# Fitting a minibinder to a sugar phosphotransferase

How can a small helical protein cover a greasy patch while accommodating the charged side chains and exposed backbone around it? That is the problem posed by this site on protein-N(Pi)-phosphohistidine--sugar phosphotransferase from Lactobacillaceae.

Target sequence: MLEDYVKPDTVFLQLNVKNRNELFALIAKDLFKKGYVKEGFLDFLTHREDNYPTGLRLESGAVAIPHGDPKFIKKPFVAVVTLEQPIVMQRMDDSNQNLPVDELFVLGLDSGTGHIELLQTIIKLIQQGSFVDQIQATKNEEQVLQVIAETEAAEK

Starting binder, 64 residues: MSEEERERREREERLFQEILEKFEEARASGDPKADIKYLVLLEYLFFNNIGSEEQRKRFFPYLQ

Computed backbone of the complex, before any changes:
Amino acid sequence: MLEDYVKPDTVFLQLNVKNRNELFALIAKDLFKKGYVKEGFLDFLTHREDNYPTGLRLESGAVAIPHGDPKFIKKPFVAVVTLEQPIVMQRMDDSNQNLPVDELFVLGLDSGTGHIELLQTIIKLIQQGSFVDQIQATKNEEQVLQVIAETEAAEK
Amino acid sequence: MSEEERERREREERLFQEILEKFEEARASGDPKADIKYLVLLEYLFFNNIGSEEQRKRFFPYLQ
């Protein structure tokens, strides 16, 4: 399920960025070049996260799930992002609380309700005790896809 | 509004209501994994304009 949306060219590992806006600009530029997104994706992603942050504090660590708008999506995807150093983001359920995040799942979904099962899968996986750590330790896209496939198979 | 649109809206409102009830139950019982799951699902539906005005008003405070 998640494996179908995470492509080798939507994996961004151990990026060296100083803050969220630098990260968003870097990945949006690359996703645009690769034909996943339309013009306006970066502005939406930034504005959406500014107003309704997506940081999640889990038992296994902290992740964020930034949201794109279907109207700026050319091909559906989930971008898997790991960072060399955490960036400051805010919690979804308390925008006044900062959260250091070094792992993100950027949602590029092309319909409002057509991907509920995918979102349920993402939330299940990130709450598995080792999944977040395993993704953070990956060194290439092939390892990312392998961790996802093995964790999904174990969770069926 | 066509009959198909009315039926789709009704299905969407039932989905939102079901998840909202599960969310509130998870919050009340202190089940953090279910809480996070339903929070994220409702947040996604909310920003895709799913749910009646009453349902969305009920949920919105949890996003702050």

The structures here are computed rather than measured, so every effect on binding is a prediction. Each trial makes substitutions in the parent, the best design so far, and they carry forward only if the variant scores above it.

## The second helix and its surroundings

Trial 1. What does E43H do in the binder's second helix?

Prediction: It scores level with the parent. Glutamate forms a salt bridge with target R48 and a hydrogen bond to H67. Histidine instead bonds to the backbone of target Y52 and P53 and rests against Y52, keeping contact with M92. One polar arrangement apparently compensates for the other.

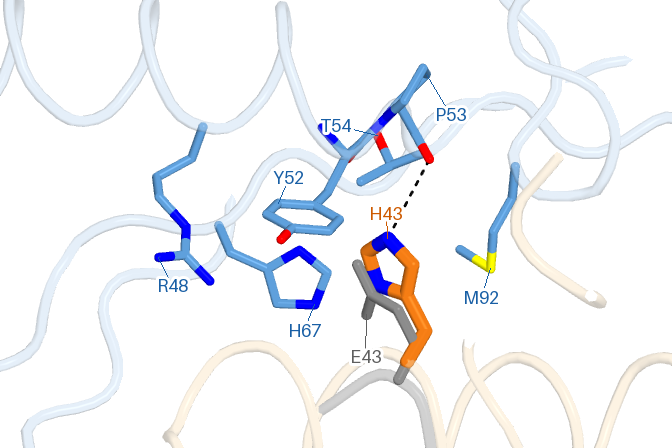
E43H, with the old side chain gray, the new one orange, and target residues including R48, Y52, P53 and H67 blue. Here and below, any dashes link polar atoms that lie close in one sampled model; the text goes by what most predictions agree on, which may be fewer bonds.

Trial 2. How do L41M and L45Q fare on the same helix?

Prediction: The pair scores far below the parent. Methionine keeps target Q120 but loses L119, while glutamine puts a polar group where leucine met target I116. Binder Y44 also loses its bond to the target's S111 backbone. Poorer hydrophobic coverage is plausible, though neither substitution can be singled out.

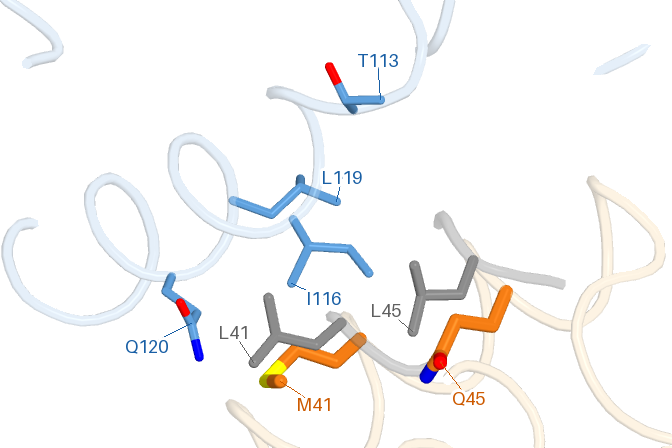
L41M and L45Q beside target I116, L119 and Q120.

Trial 3. What about N48Q and I50L in the following loop?

Prediction: The score hardly moves. Both conservative replacements keep their target partners, G112 and T113 respectively. Binder E43 lets go of target H67, and binder Y44 of target I116, without evident net cost.

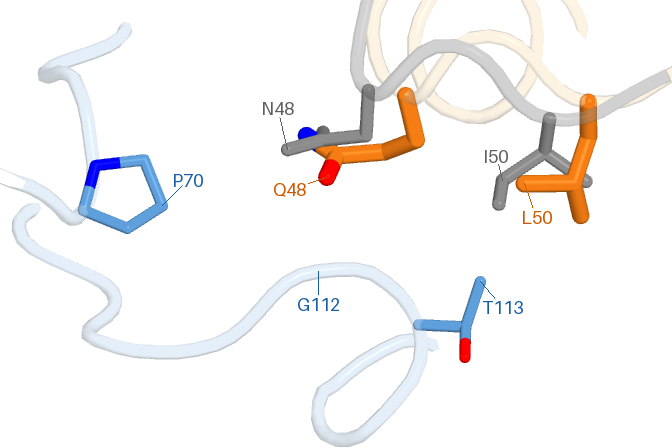
N48Q and I50L near target G112 and T113.

Trial 4. Does K33R, early in the second helix, matter?

Prediction: It scores below the parent. K33 lies against target Q127 and hydrogen-bonds to it through its own backbone. Arginine trades these contacts for a salt bridge with target E59, which seems an inadequate replacement.

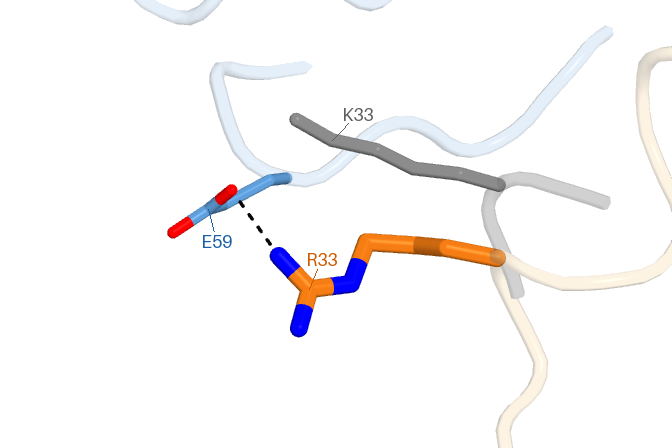
K33R near target E59, with the old binder overlaid on the new pose.

Trial 5. What happens when E12R, in the first helix, and E43K both reverse charge?

Prediction: The variant scores far below the parent. K43 bonds to the target's M92 backbone but gives up R48 and H67, and a positive charge may sit poorly near that arginine. Binder R12 turns a glancing contact with target T113 into a firmer one. Either reversal could contribute to the drop.

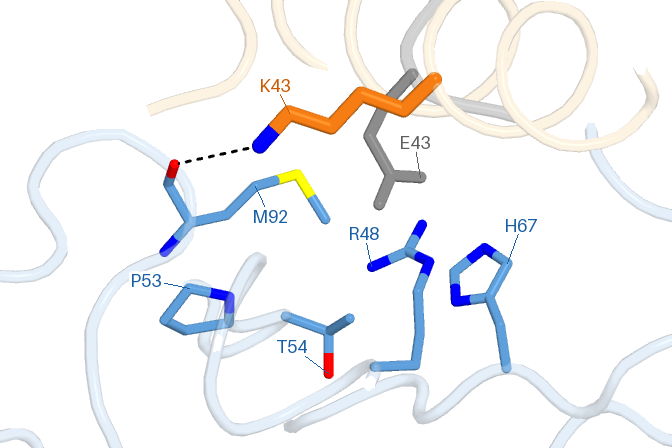
E43K among target R48, H67 and M92.

Trial 6. What follows from shortening two side chains with E43D and L45A?

Prediction: Together they score far below the parent. Aspartate preserves the salt bridge to target R48 but loses H67, and alanine no longer reaches target I116. Keeping the charge pair is evidently not enough here.

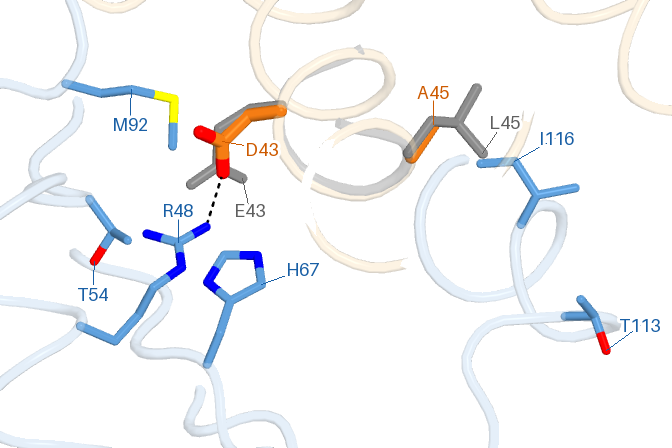
E43D and L45A with target R48, H67 and I116.

Trial 7. How does E12D combine with I36F in the second helix?

Prediction: This design scores far below the parent. Binder position 12 still only grazes target T113. Phenylalanine adds target L56, I123 and I126 to isoleucine's L58 and Q127, but binder V40 loses target I65 and L119. The rigid ring may gain its contacts by prying a neighbor off the surface.

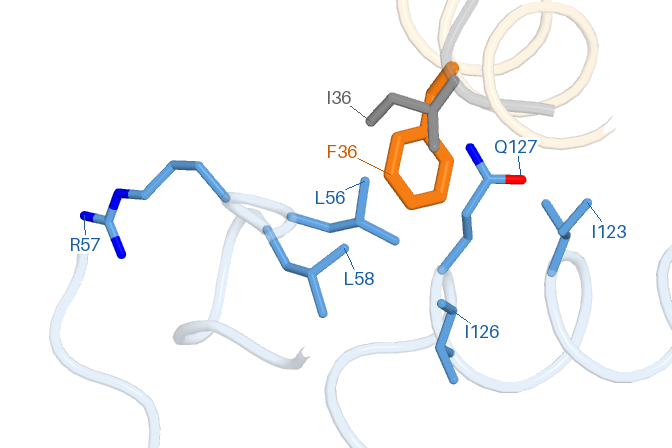
I36F against target L56, L58, I123, I126 and Q127.

Trial 8. What do Y44S and N48S do in the second helix and its loop?

Prediction: They score below the parent. Tyrosine covers target L109, I116 and L119 while bonding to the backbone of S111 and G112. S44 merely brushes target H67 and L119, and S48 draws back from target G112. Serine is probably too short for one or both roles.

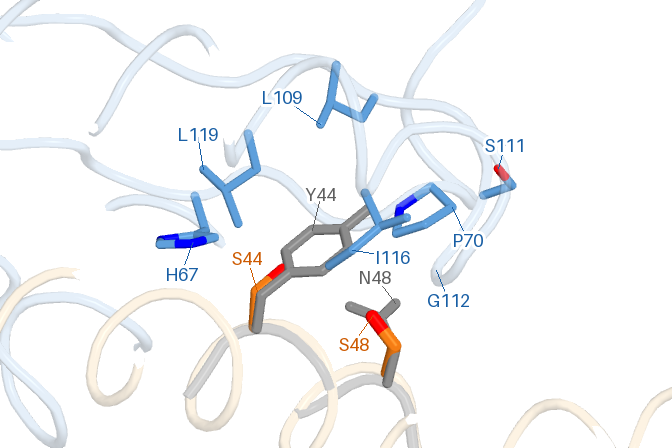
Y44S and N48S near target L109, S111, G112, I116 and L119.

Trial 9. What if E43H comes with L63I in the third helix?

Prediction: The combination scores above the parent and replaces it. H43 exchanges the salt bridge to target R48 for a hydrogen bond. Binder position 63 moves from skimming target M92 to lying against Y52, which binder H43 and F46 also meet. Since E43H alone is neutral, L63I appears to supply the gain in this setting. Leucine also reaches Y52 in trial 1, so the difference may be one of fit.

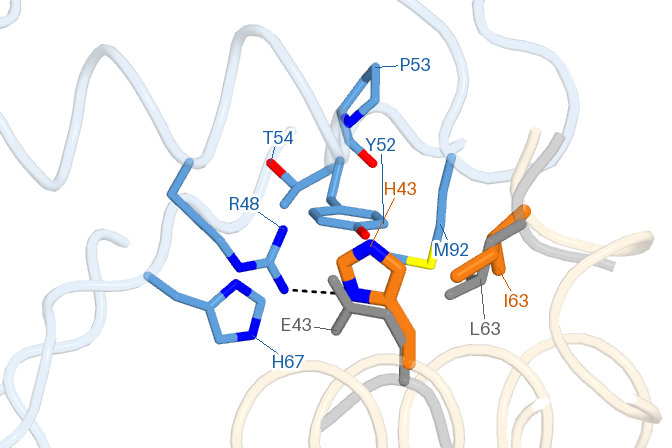
E43H and L63I around target R48, Y52 and M92.

## The hydrophobic patch and its rim

Trial 10. How does Y44N affect the new parent?

Prediction: It scores below that parent. Asparagine keeps only target L119, losing H67, L109, G112, I116 and the bond to the S111 backbone. As with serine, a small polar group seems unable to replace a ring that spans the patch.

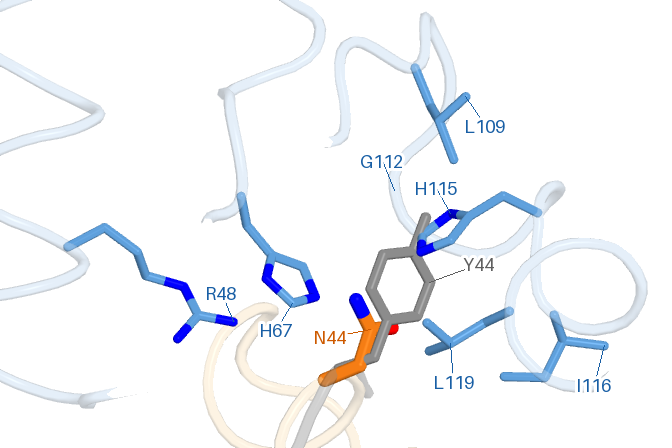
Y44N beside target H67, L109, I116 and L119.

Trial 11. What comes of I36V and L39H in the second helix?

Prediction: The result scores below the parent. Valine retains target L58 and Q127, whereas histidine leaves target M92 for D93. Reduced nonpolar coverage at either position could be responsible.

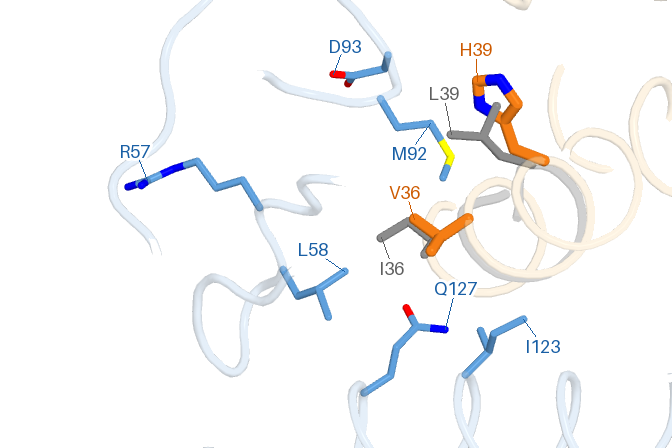
I36V and L39H with target L58, M92, D93 and Q127.

Trial 12. What does K37L, in the second helix, do alongside I63V?

Prediction: The variant roughly ties with the parent. Leucine adds target Q120 to lysine's contact with I123, while valine only just reaches target Y52. A gain and a loss may cancel, or both may be small.

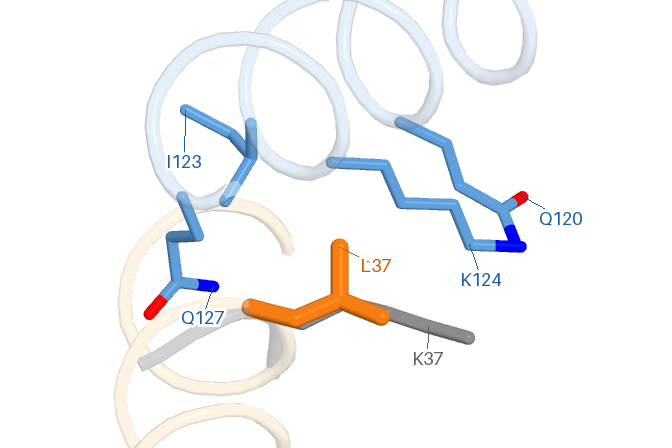
K37L near target Q120 and I123.

Trial 13. How does removing a charge with K33L play out?

Prediction: The design scores below the parent. Leucine settles against target L58 and E59 and abandons Q127. Arginine also loses Q127 while staying positive, which suggests that this contact matters more than charge alone.

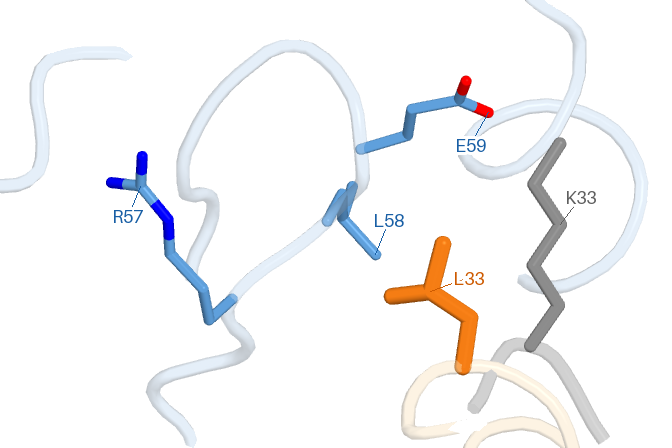
K33L near target L58 and E59, with the old binder overlaid on the new pose.

Trial 14. What happens with L45K and I63V?

Prediction: These substitutions score below the parent. Lysine keeps little hold on target I116, and valine loses target Y52. Binder Y44 also parts from target L109 and the S111 backbone. Each replacement of L45 accompanies a drop, hinting that leucine suits I116, although none is tested alone.

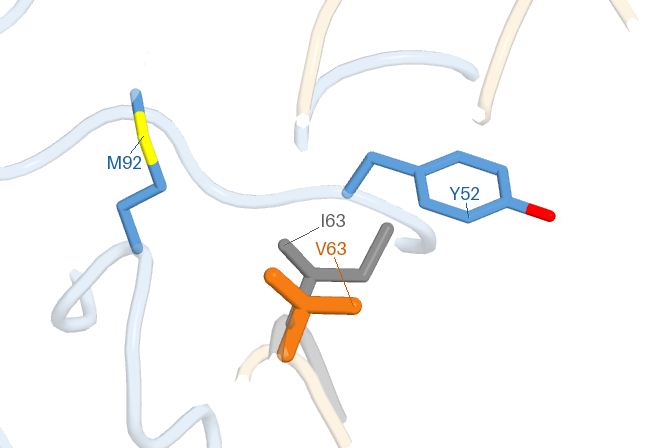
I63V beside target Y52 and M92.

## Around target R48 and Y52

Trial 15. What does F47P do in the loop after the second helix?

Prediction: It scores above the parent and carries forward. Phenylalanine contacts target F44 and R48, whereas proline contacts R48 and Y52. Binder H43 gains a bond to the target's Y52 backbone, and the backbone of binder Y44 bonds to target R48. Proline's compact, constrained ring may shape the turn so that the helix seats more closely.

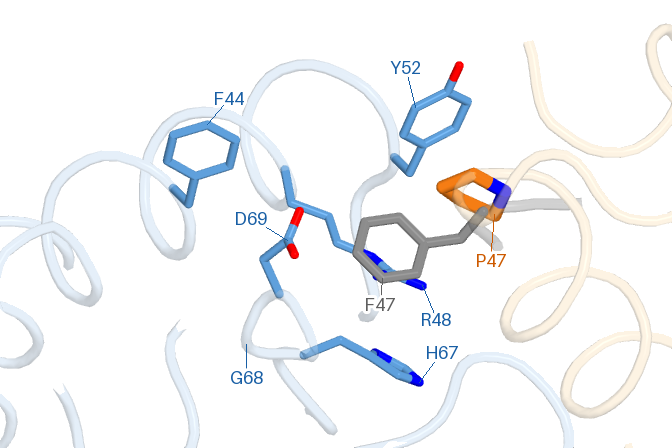
F47P with target F44, R48 and Y52.

Trial 16. How does I19M, in the first helix, fare with I63V?

Prediction: The pair scores below the parent. Binder position 19 remains at the fringe of target I116, valine loses target Y52, and binder Y44 loses its bonds to target R48 and T113. This fits a preference for isoleucine at 63, though the tie in trial 12 and the accompanying substitutions leave room for doubt.

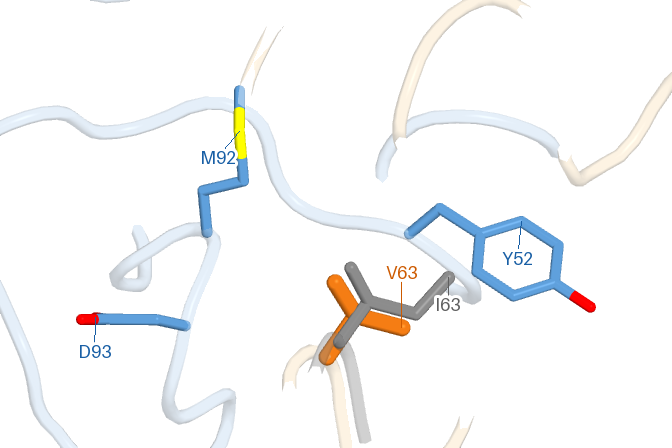
I63V near target Y52, M92 and D93.

Trial 17. What is the effect of P47R in the loop?

Prediction: It scores far below the parent. Arginine keeps proline's partners and adds a hydrogen bond to target H67, but brings its positive charge close to target R48. The bonds gained with proline disappear. Repulsion and a less constrained turn are both plausible causes.

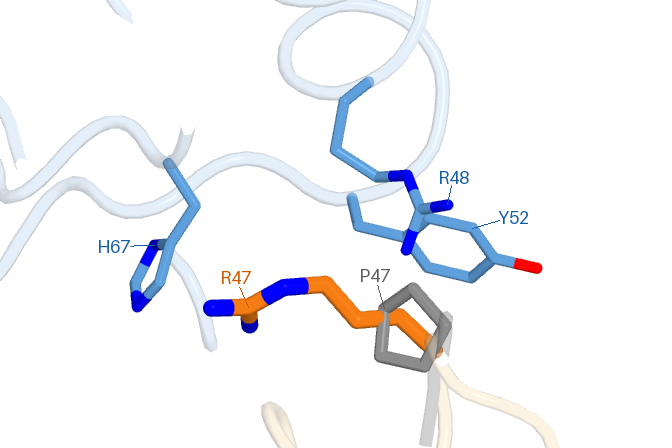
P47R among target R48, Y52 and H67.

## Along the target helix from I116 to Q127

Trial 18. What do I36M and L41S do together?

Prediction: They score above the parent and are kept. Methionine adds target L56 and I123 to L58 and Q127. Unlike phenylalanine, it leaves binder V40's contacts intact, perhaps because it can flex. Serine gives up target L119 but stays against I116 and hydrogen-bonds to Q120, so losing L119 from this position is unlikely to explain trial 2 by itself. The two substitutions' contributions remain unseparated.

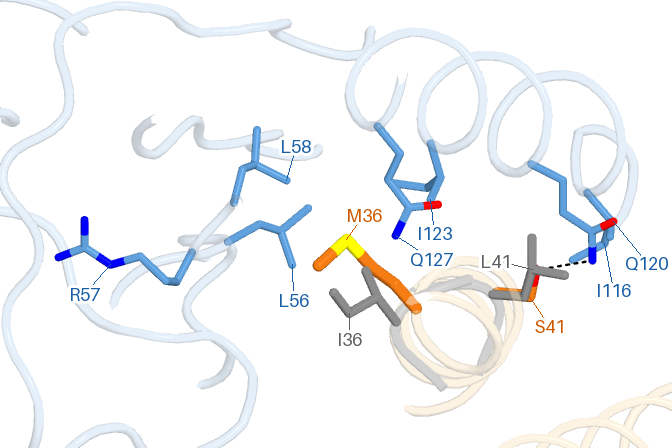
I36M and L41S with target L56, L58, Q120, I123 and Q127.

## The whole interface

The best design carries I36M, L41S, E43H, F47P and L63I. It scores far above the start, and its interface is predicted with confidence.

Final sequence: MSEEERERREREERLFQEILEKFEEARASGDPKADMKYLVSLHYLFPNNIGSEEQRKRFFPYIQ

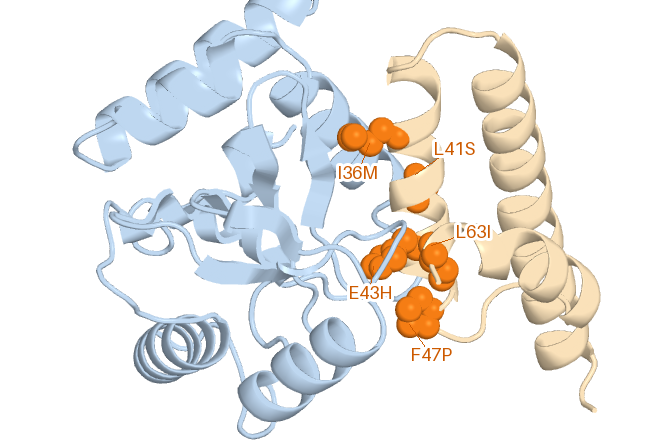
The final complex, with the target pale blue, the binder pale orange and the side chains that differ from the start as orange spheres.

The predictions favor a second helix that lays nonpolar side chains across the target's hydrophobic patch. Binder V40 sits at its center, with flexible methionine at 36 and leucines at 39 and 45 meeting target L58, M92 and I116 respectively. Binder Y44 combines broad aromatic packing with bonds to the target's loop backbone.

At the rim, they favor binder K33 against target Q127 and, alongside M36, a small hydrogen-bonding serine at 41 facing target Q120. Binder H43, P47 and I63 gather around target Y52, offering polar bonds, a compact turn and nonpolar packing.

The models most clearly disfavor a small polar residue at binder position 44, arginine at 47 beside target R48, and replacements at 33 that forfeit target Q127. Paired substitutions also caution against a bulky ring at 36, lysine or aspartate at 43, and polar or very small residues at 45. An added contact is worth weighing against whatever its neighbors lose.